The target is a DUF982 domain-containing protein from Rhizobiaceae.

Target sequence: MTEADFTWNVPVELELPCGLTRRFLNAYDALDFLDAEWPTRRGPAYERALRLCRNALRGARAAELARSAFIAAADEAGMRQCSNPRKQMVSFLPRARSAVA

Starting antibody Fv (heavy chain H:, light chain L:, each numbered sequentially): VH: EVQLQESGPSLVKPSQTLSLTCSVTGDSITSHFWSWIRKFPGNKLEYMGYISPAGETYYHPSLKSRISITRDTSKNQYYLQLNSVTTEDTATYYCARRRLDYWGQGTSVTVSS VL: DIVLTQSPATLSVTPGDSVSLSCRASQSVFRDLHWYQQKSHESPRLLIKYAKIKLSGIPSRFSGSGSGTDFTLSINSVETEDFGMYFCQQRWEEPLTFGGGTKLEIK

All structures and binding outcomes here are computed, not measured.

After H:Pro53Leu, L:Lys54Arg and L:Arg91Lys, the first candidate is predicted to gain affinity over the starting design. In CDR-H2, H:Leu53 packs against target Glu37 and Pro39, where proline met Trp38 and Pro39. In CDR-L3, L:Lys91 keeps the salt bridge to target Asp35 but gives up the one to Asp32. Neither residue at L:54 makes steady contact. No single substitution can be credited, and all three carry forward.

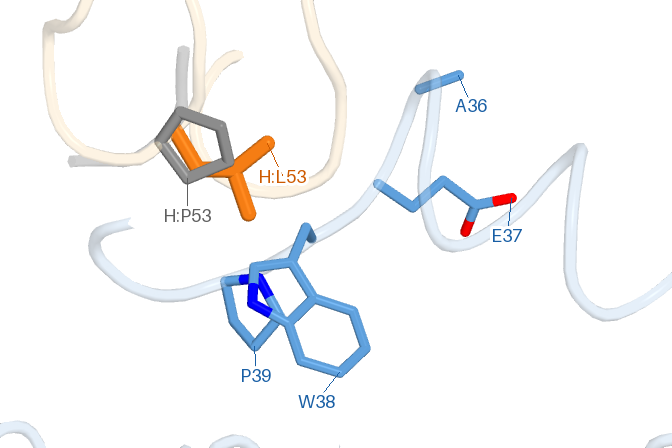
H:Pro53Leu beside target Glu37, Trp38 and Pro39, with the old side chain gray, the new one orange and the target blue. Dashes in these pictures mark polar contacts in a single prediction; the discussion ignores those that don't recur across predictions.

Compared with the best design so far, the candidate carrying H:Leu53Val shows a predicted gain in affinity. Valine trades contact with target Glu37 for Trp38 and stays against Pro39. A compact hydrophobic side chain may fit this loop better, although L:Trp92 loses its backbone hydrogen bond to target Arg54. The valine is kept.

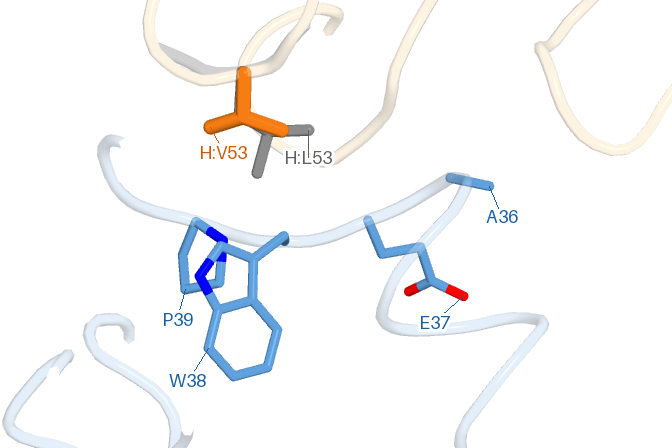
H:Leu53Val beside target Glu37, Trp38 and Pro39.

With L:Phe30Gln, predicted binding worsens sharply. The CDR-L1 phenylalanine lies against target Arg58, whereas glutamine only grazes Arg54. The binder shifts, losing hydrogen bonds from H:Phe33 to target Ala36 and from H:Tyr50 to target Arg42. The ring probably helps anchor the whole Fv, and it stays.

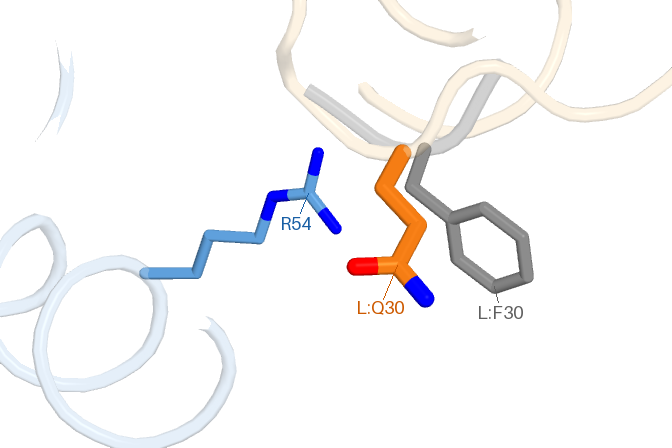
L:Phe30Gln near target Arg54, with the two designs superposed.

Next is L:Ile53Leu, which leaves predicted binding about the same. Both isomers pack against target Tyr28 from CDR-L2, so the branching pattern seems unimportant. Isoleucine stays.

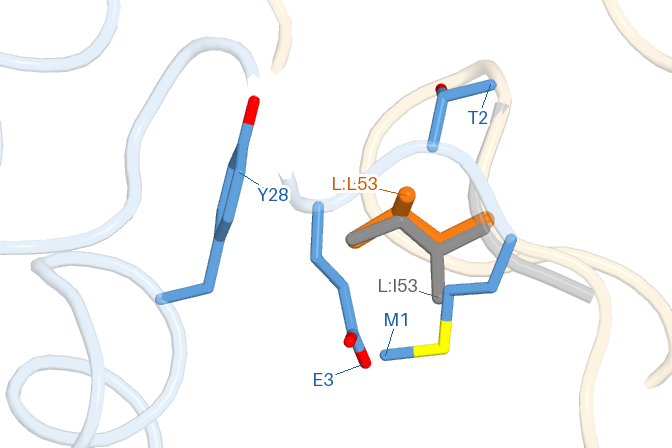
L:Ile53Leu beside target Tyr28 and residues Met1 to Glu3.

After L:Trp92Glu, the binder is expected to roughly match the best design so far. Packing on target Arg54 gives way to a salt bridge with Arg58. These helical arginines can partner either a ring or a carboxylate, and the exchange appears even. It is not adopted.

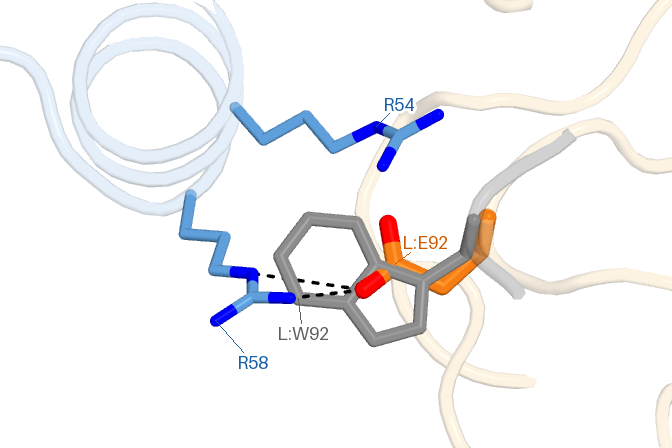
L:Trp92Glu beside target Arg54 and Arg58.

Against the best design so far, the L:Lys52Leu candidate shows little change in computed affinity. Lysine in CDR-L2 donates a hydrogen bond to the backbone of target Met1, while leucine packs against that residue instead. The target's N-terminus seems indifferent to the swap, and lysine remains.

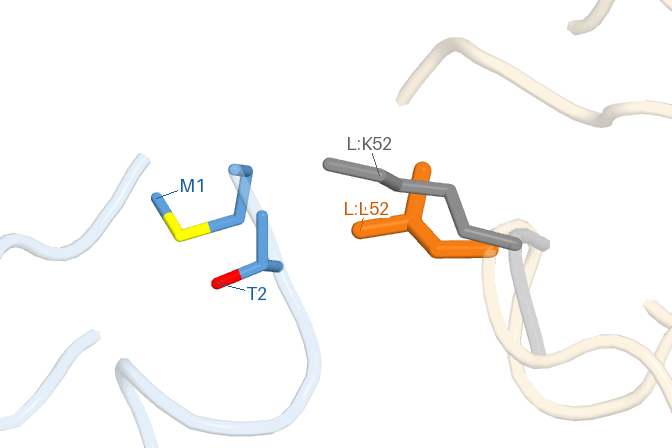
L:Lys52Leu beside target Met1 and Thr2.

For H:Ser31His, H:Ala54Asn and L:Tyr50Ala together, the prediction is weaker binding. The CDR-L2 tyrosine packs against target Tyr28, Leu31, Asp32 and Leu57 and hydrogen-bonds to Asp32. Alanine reaches only Tyr28. H:Asn54 keeps target Thr40 but loses Arg41, and H:31 remains marginal. Removing the ring is a plausible cause, though it is not isolated. None is kept.

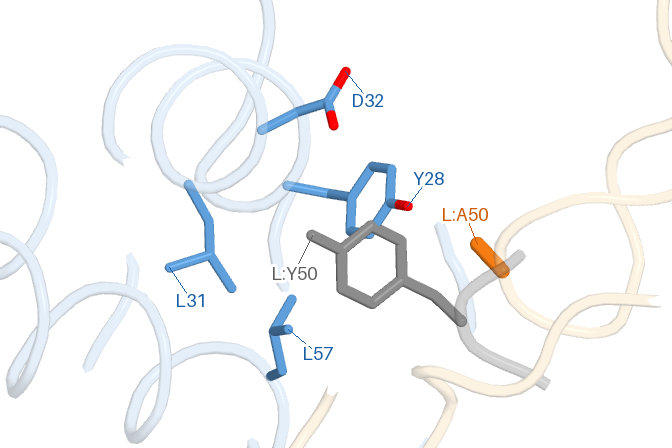
L:Tyr50Ala beside target Tyr28, Leu31, Asp32 and Leu57.

The next candidate combines H:Ser31Gly, H:Ser52Gly and L:Tyr50Met, and is predicted to bind far worse. No reliable placement emerges, so its contacts are unknown. The serines only brushed target Glu37 and Arg42, but glycines could loosen their loops, and flexible methionine may replace the tyrosine ring poorly. All three are dropped.

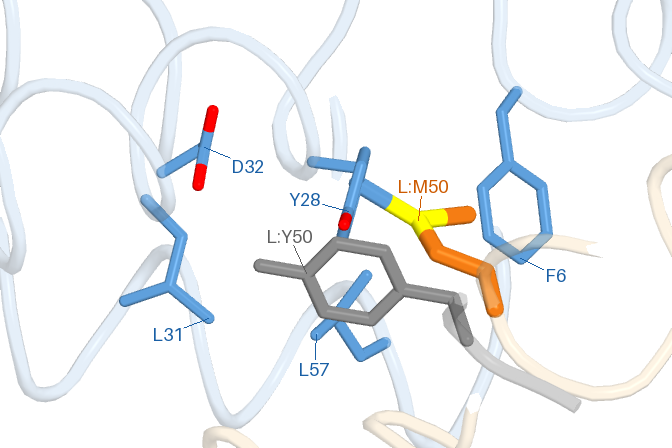
L:Tyr50Met with target Tyr28, Leu31, Asp32 and Leu57.

After L:Ile53Ser, modelled affinity is on a par with the best design so far. Serine loses the packing on target Tyr28 and finds no steady partner, while H:Glu56 gains a salt bridge to target Arg41. The isoleucine contact may be worth little, but the design is left unchanged.

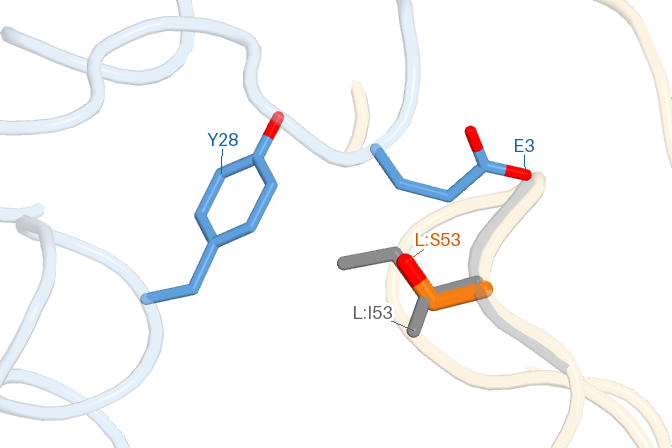
L:Ile53Ser near target Glu3 and Tyr28.

Relative to the best design so far, H:Ala54Ser brings essentially no change in predicted affinity. Both small CDR-H2 side chains rest against the target loop at Thr40 and Arg41, and the added hydroxyl gains no hydrogen bond. Alanine is retained.

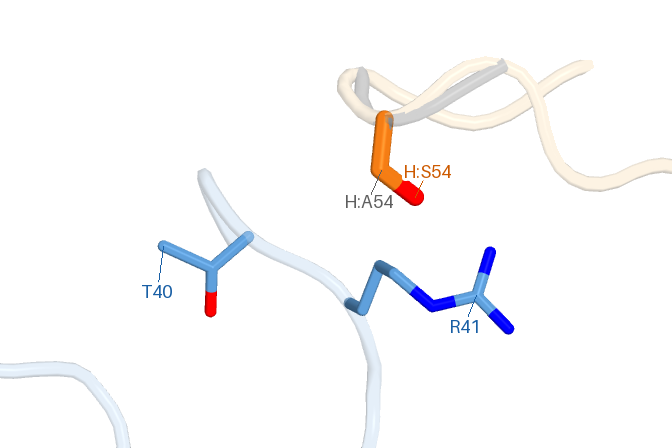
H:Ala54Ser beside target Thr40 and Arg41.

With L:Ile53Thr, predicted binding holds. Threonine exchanges packing on target Tyr28 for a hydrogen bond to Glu3, and L:Arg31 moves from target Phe6 to Tyr28. L:53 appears to accept polar and hydrophobic residues alike. The substitution is set aside.

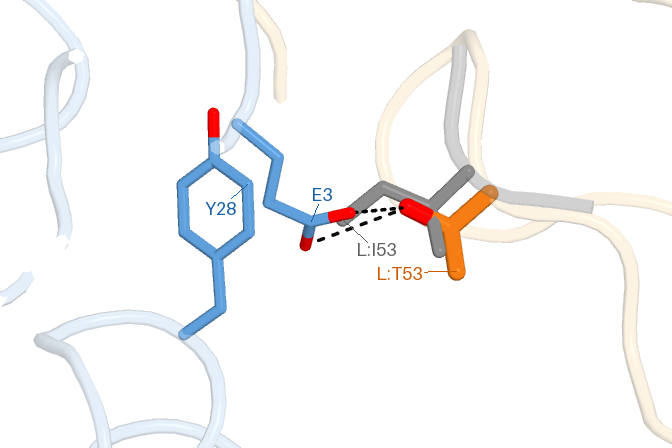
L:Ile53Thr beside target Glu3 and Tyr28.

Next come H:Arg99Leu, L:Asp32Asn and L:Lys49Asn, which greatly weaken predicted binding. Beforehand, H:Arg99 in CDR-H3 forms salt bridges with target Asp32 and Glu37, framework L:Lys49 pairs with target Asp32, and L:Asp32 in CDR-L1 packs on target Leu57. The candidate has no dependable pose. Stripping both positive partners from target Asp32 may be responsible, but the effects cannot be separated. None carries forward.

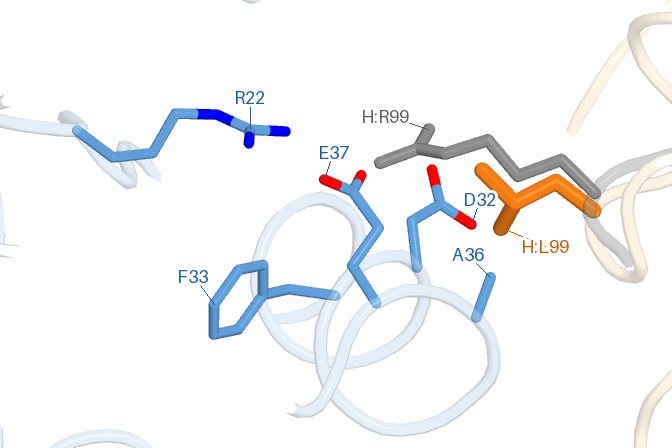
H:Arg99Leu near target Arg22, Asp32 and Glu37, laid onto the earlier design's pose.

After H:Arg98Trp, the binder is expected to fall far below the best design so far in affinity. Tryptophan preserves this CDR-H3 residue's packing on target Asp35 and Ala36 and its hydrogen bond to the Asp35 backbone. However, its salt bridge to Asp35 disappears, as does that of L:Lys91. Charge pairing with this aspartate seems to matter in a way that packing cannot replace. Arginine stays.

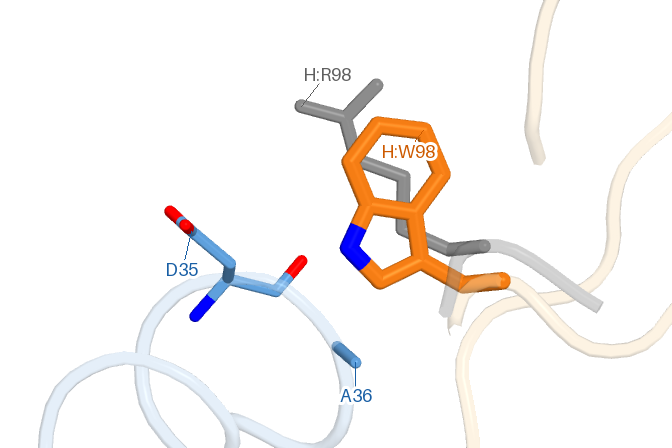
H:Arg98Trp beside target Asp35 and Ala36.

Compared with the best design so far, the L:Lys52Ser candidate has about the same computed affinity. Serine loses the hydrogen bond to target Met1 and makes no lasting contact, which again suggests that the bond is dispensable. The substitution is not kept.

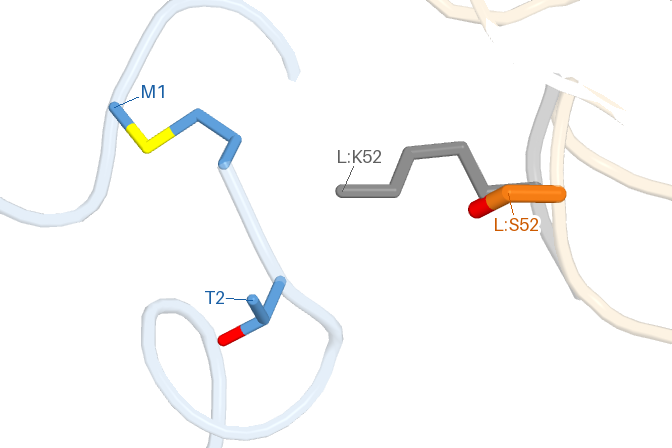
L:Lys52Ser near target Met1 and Thr2.

For H:Arg98Gln, L:Ile53Val and L:Lys91Ile, predicted binding is much worse. H:Gln98 retains only packing on target Ala36, L:Ile91 makes a backbone hydrogen bond to target Arg54, and L:Val53 still meets target Tyr28. Target Asp35 again loses its positive partners, the likeliest explanation, and a new salt bridge from L:Asp32 to target Arg54 does not compensate. The set is discarded.

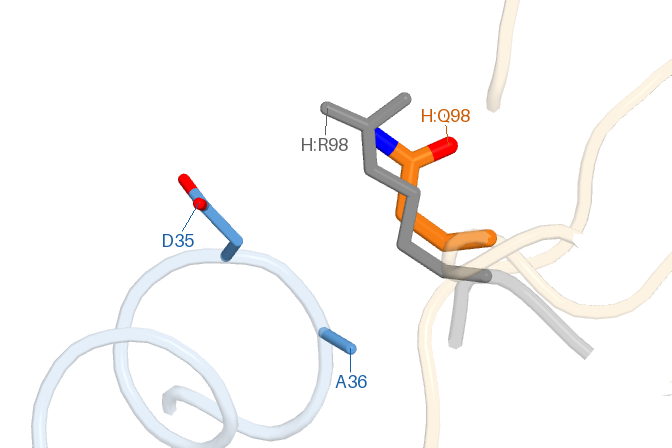
H:Arg98Gln beside target Asp35 and Ala36.

The next candidate carries H:Ser31Gly, L:Tyr50Phe and L:Lys52Tyr, and its predicted binding is about unchanged. L:Phe50 loses contact with target Asp32 but still covers Tyr28, Leu31 and Leu57. L:Tyr52 packs on target Thr2, Glu3 and Tyr28 and hydrogen-bonds to the Glu3 backbone, while H:Gly31 stays peripheral. The ring at L:50 may matter more than its hydroxyl, though the new tyrosine could be masking a loss. None is adopted.

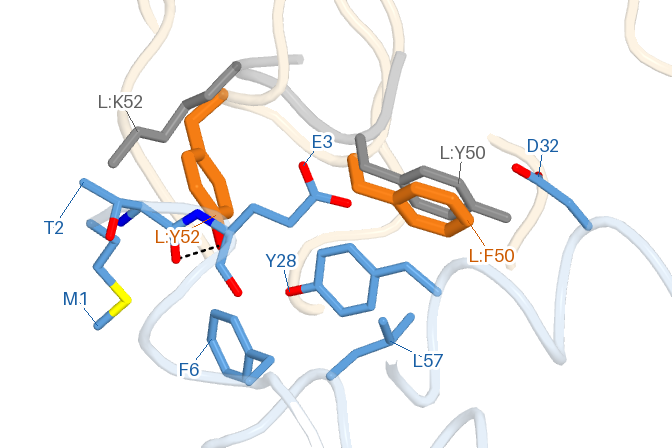
L:Tyr50Phe and L:Lys52Tyr beside target Met1 to Glu3, Tyr28, Asp32 and Leu57.

After H:Arg99Asp, expected affinity stays level with the best design so far. The salt bridges to target Asp32 and Glu37 vanish, and the aspartate sits near Glu37, a like charge. However, the arginine was itself close to target Arg22, so repulsion may have offset its benefits. H:Glu56 also gains a salt bridge to target Arg41. The reversal is not carried forward.

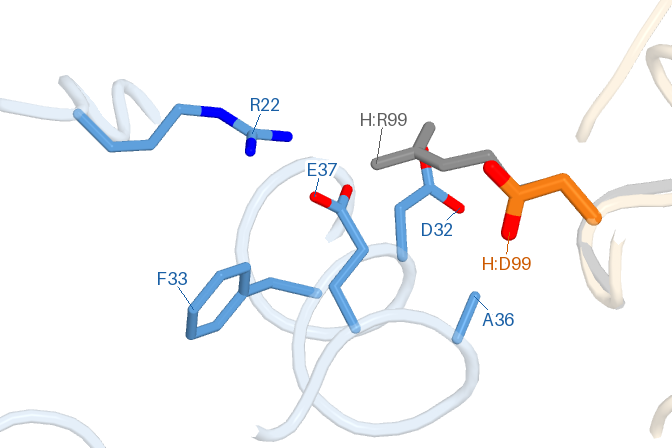
H:Arg99Asp near target Arg22, Asp32 and Glu37.

In comparison with the best design so far, the candidate carrying H:Ser31Gln, H:Arg99Ala and L:Asp32Val shows a predicted gain in affinity. H:Gln31 only skims target Cys18 and Glu37, H:Ala99 skims Ala36, and L:Val32 loosens contact with Leu57. Elsewhere, H:Glu56 pairs with target Arg41, and L:Trp92 regains its backbone hydrogen bond to target Arg54. Both also appeared without a gain in earlier candidates, so the contacts do not explain this result. Removing poorly placed charges may help. All three substitutions are kept.

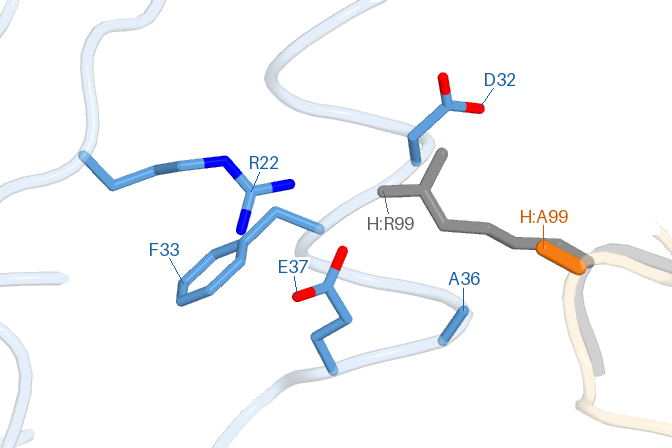
H:Arg99Ala near target Arg22, Asp32, Ala36 and Glu37.

This candidate is the best overall, with a confidently modelled interface and far better predicted binding than the start. It carries H:Ser31Gln, H:Pro53Val, H:Arg99Ala, L:Asp32Val, L:Lys54Arg and L:Arg91Lys.

Final sequence: VH: EVQLQESGPSLVKPSQTLSLTCSVTGDSITQHFWSWIRKFPGNKLEYMGYISVAGETYYHPSLKSRISITRDTSKNQYYLQLNSVTTEDTATYYCARRALDYWGQGTSVTVSS VL: DIVLTQSPATLSVTPGDSVSLSCRASQSVFRVLHWYQQKSHESPRLLIKYAKIRLSGIPSRFSGSGSGTDFTLSINSVETEDFGMYFCQQKWEEPLTFGGGTKLEIK

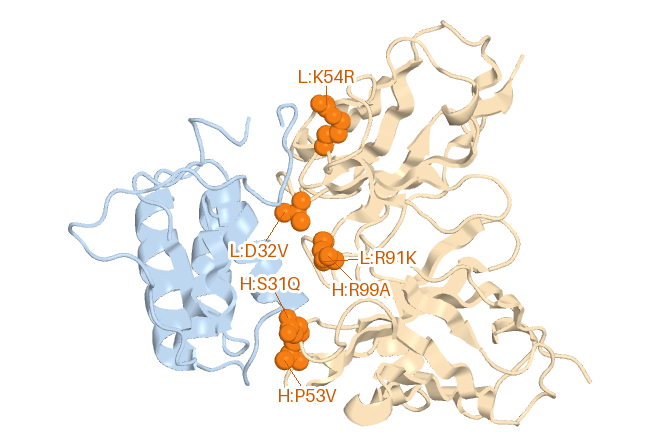
The whole final complex, with the target pale blue, the binder pale orange and side chains that differ from the start as orange spheres.

The predictions favor positive side chains around target Asp35, supplied by H:Arg98 and L:Lys91. They also favor aromatic rings at L:30, against target Arg58, and probably at L:50, over target Tyr28 and Leu57. Along the target loop from Trp38 to Arg41, valine suits H:53 better than leucine, and alanine or serine fits H:54.

Other contacts are present in the final model but were never tested alone. H:Phe33 packs along target Asp35 to Trp38, H:Tyr50 hydrogen-bonds to target Arg42, H:Glu56 pairs with target Arg41 and Arg42, and L:Lys49 pairs with target Asp32.

L:52 and L:53 tolerate varied side chains, L:92 accepts tryptophan or glutamate, and H:99 needs no positive charge. The predictions argue against leaving target Asp35 without positive partners or replacing the ring at L:30 with a polar side chain. They also suggest caution over non-aromatic residues at L:50.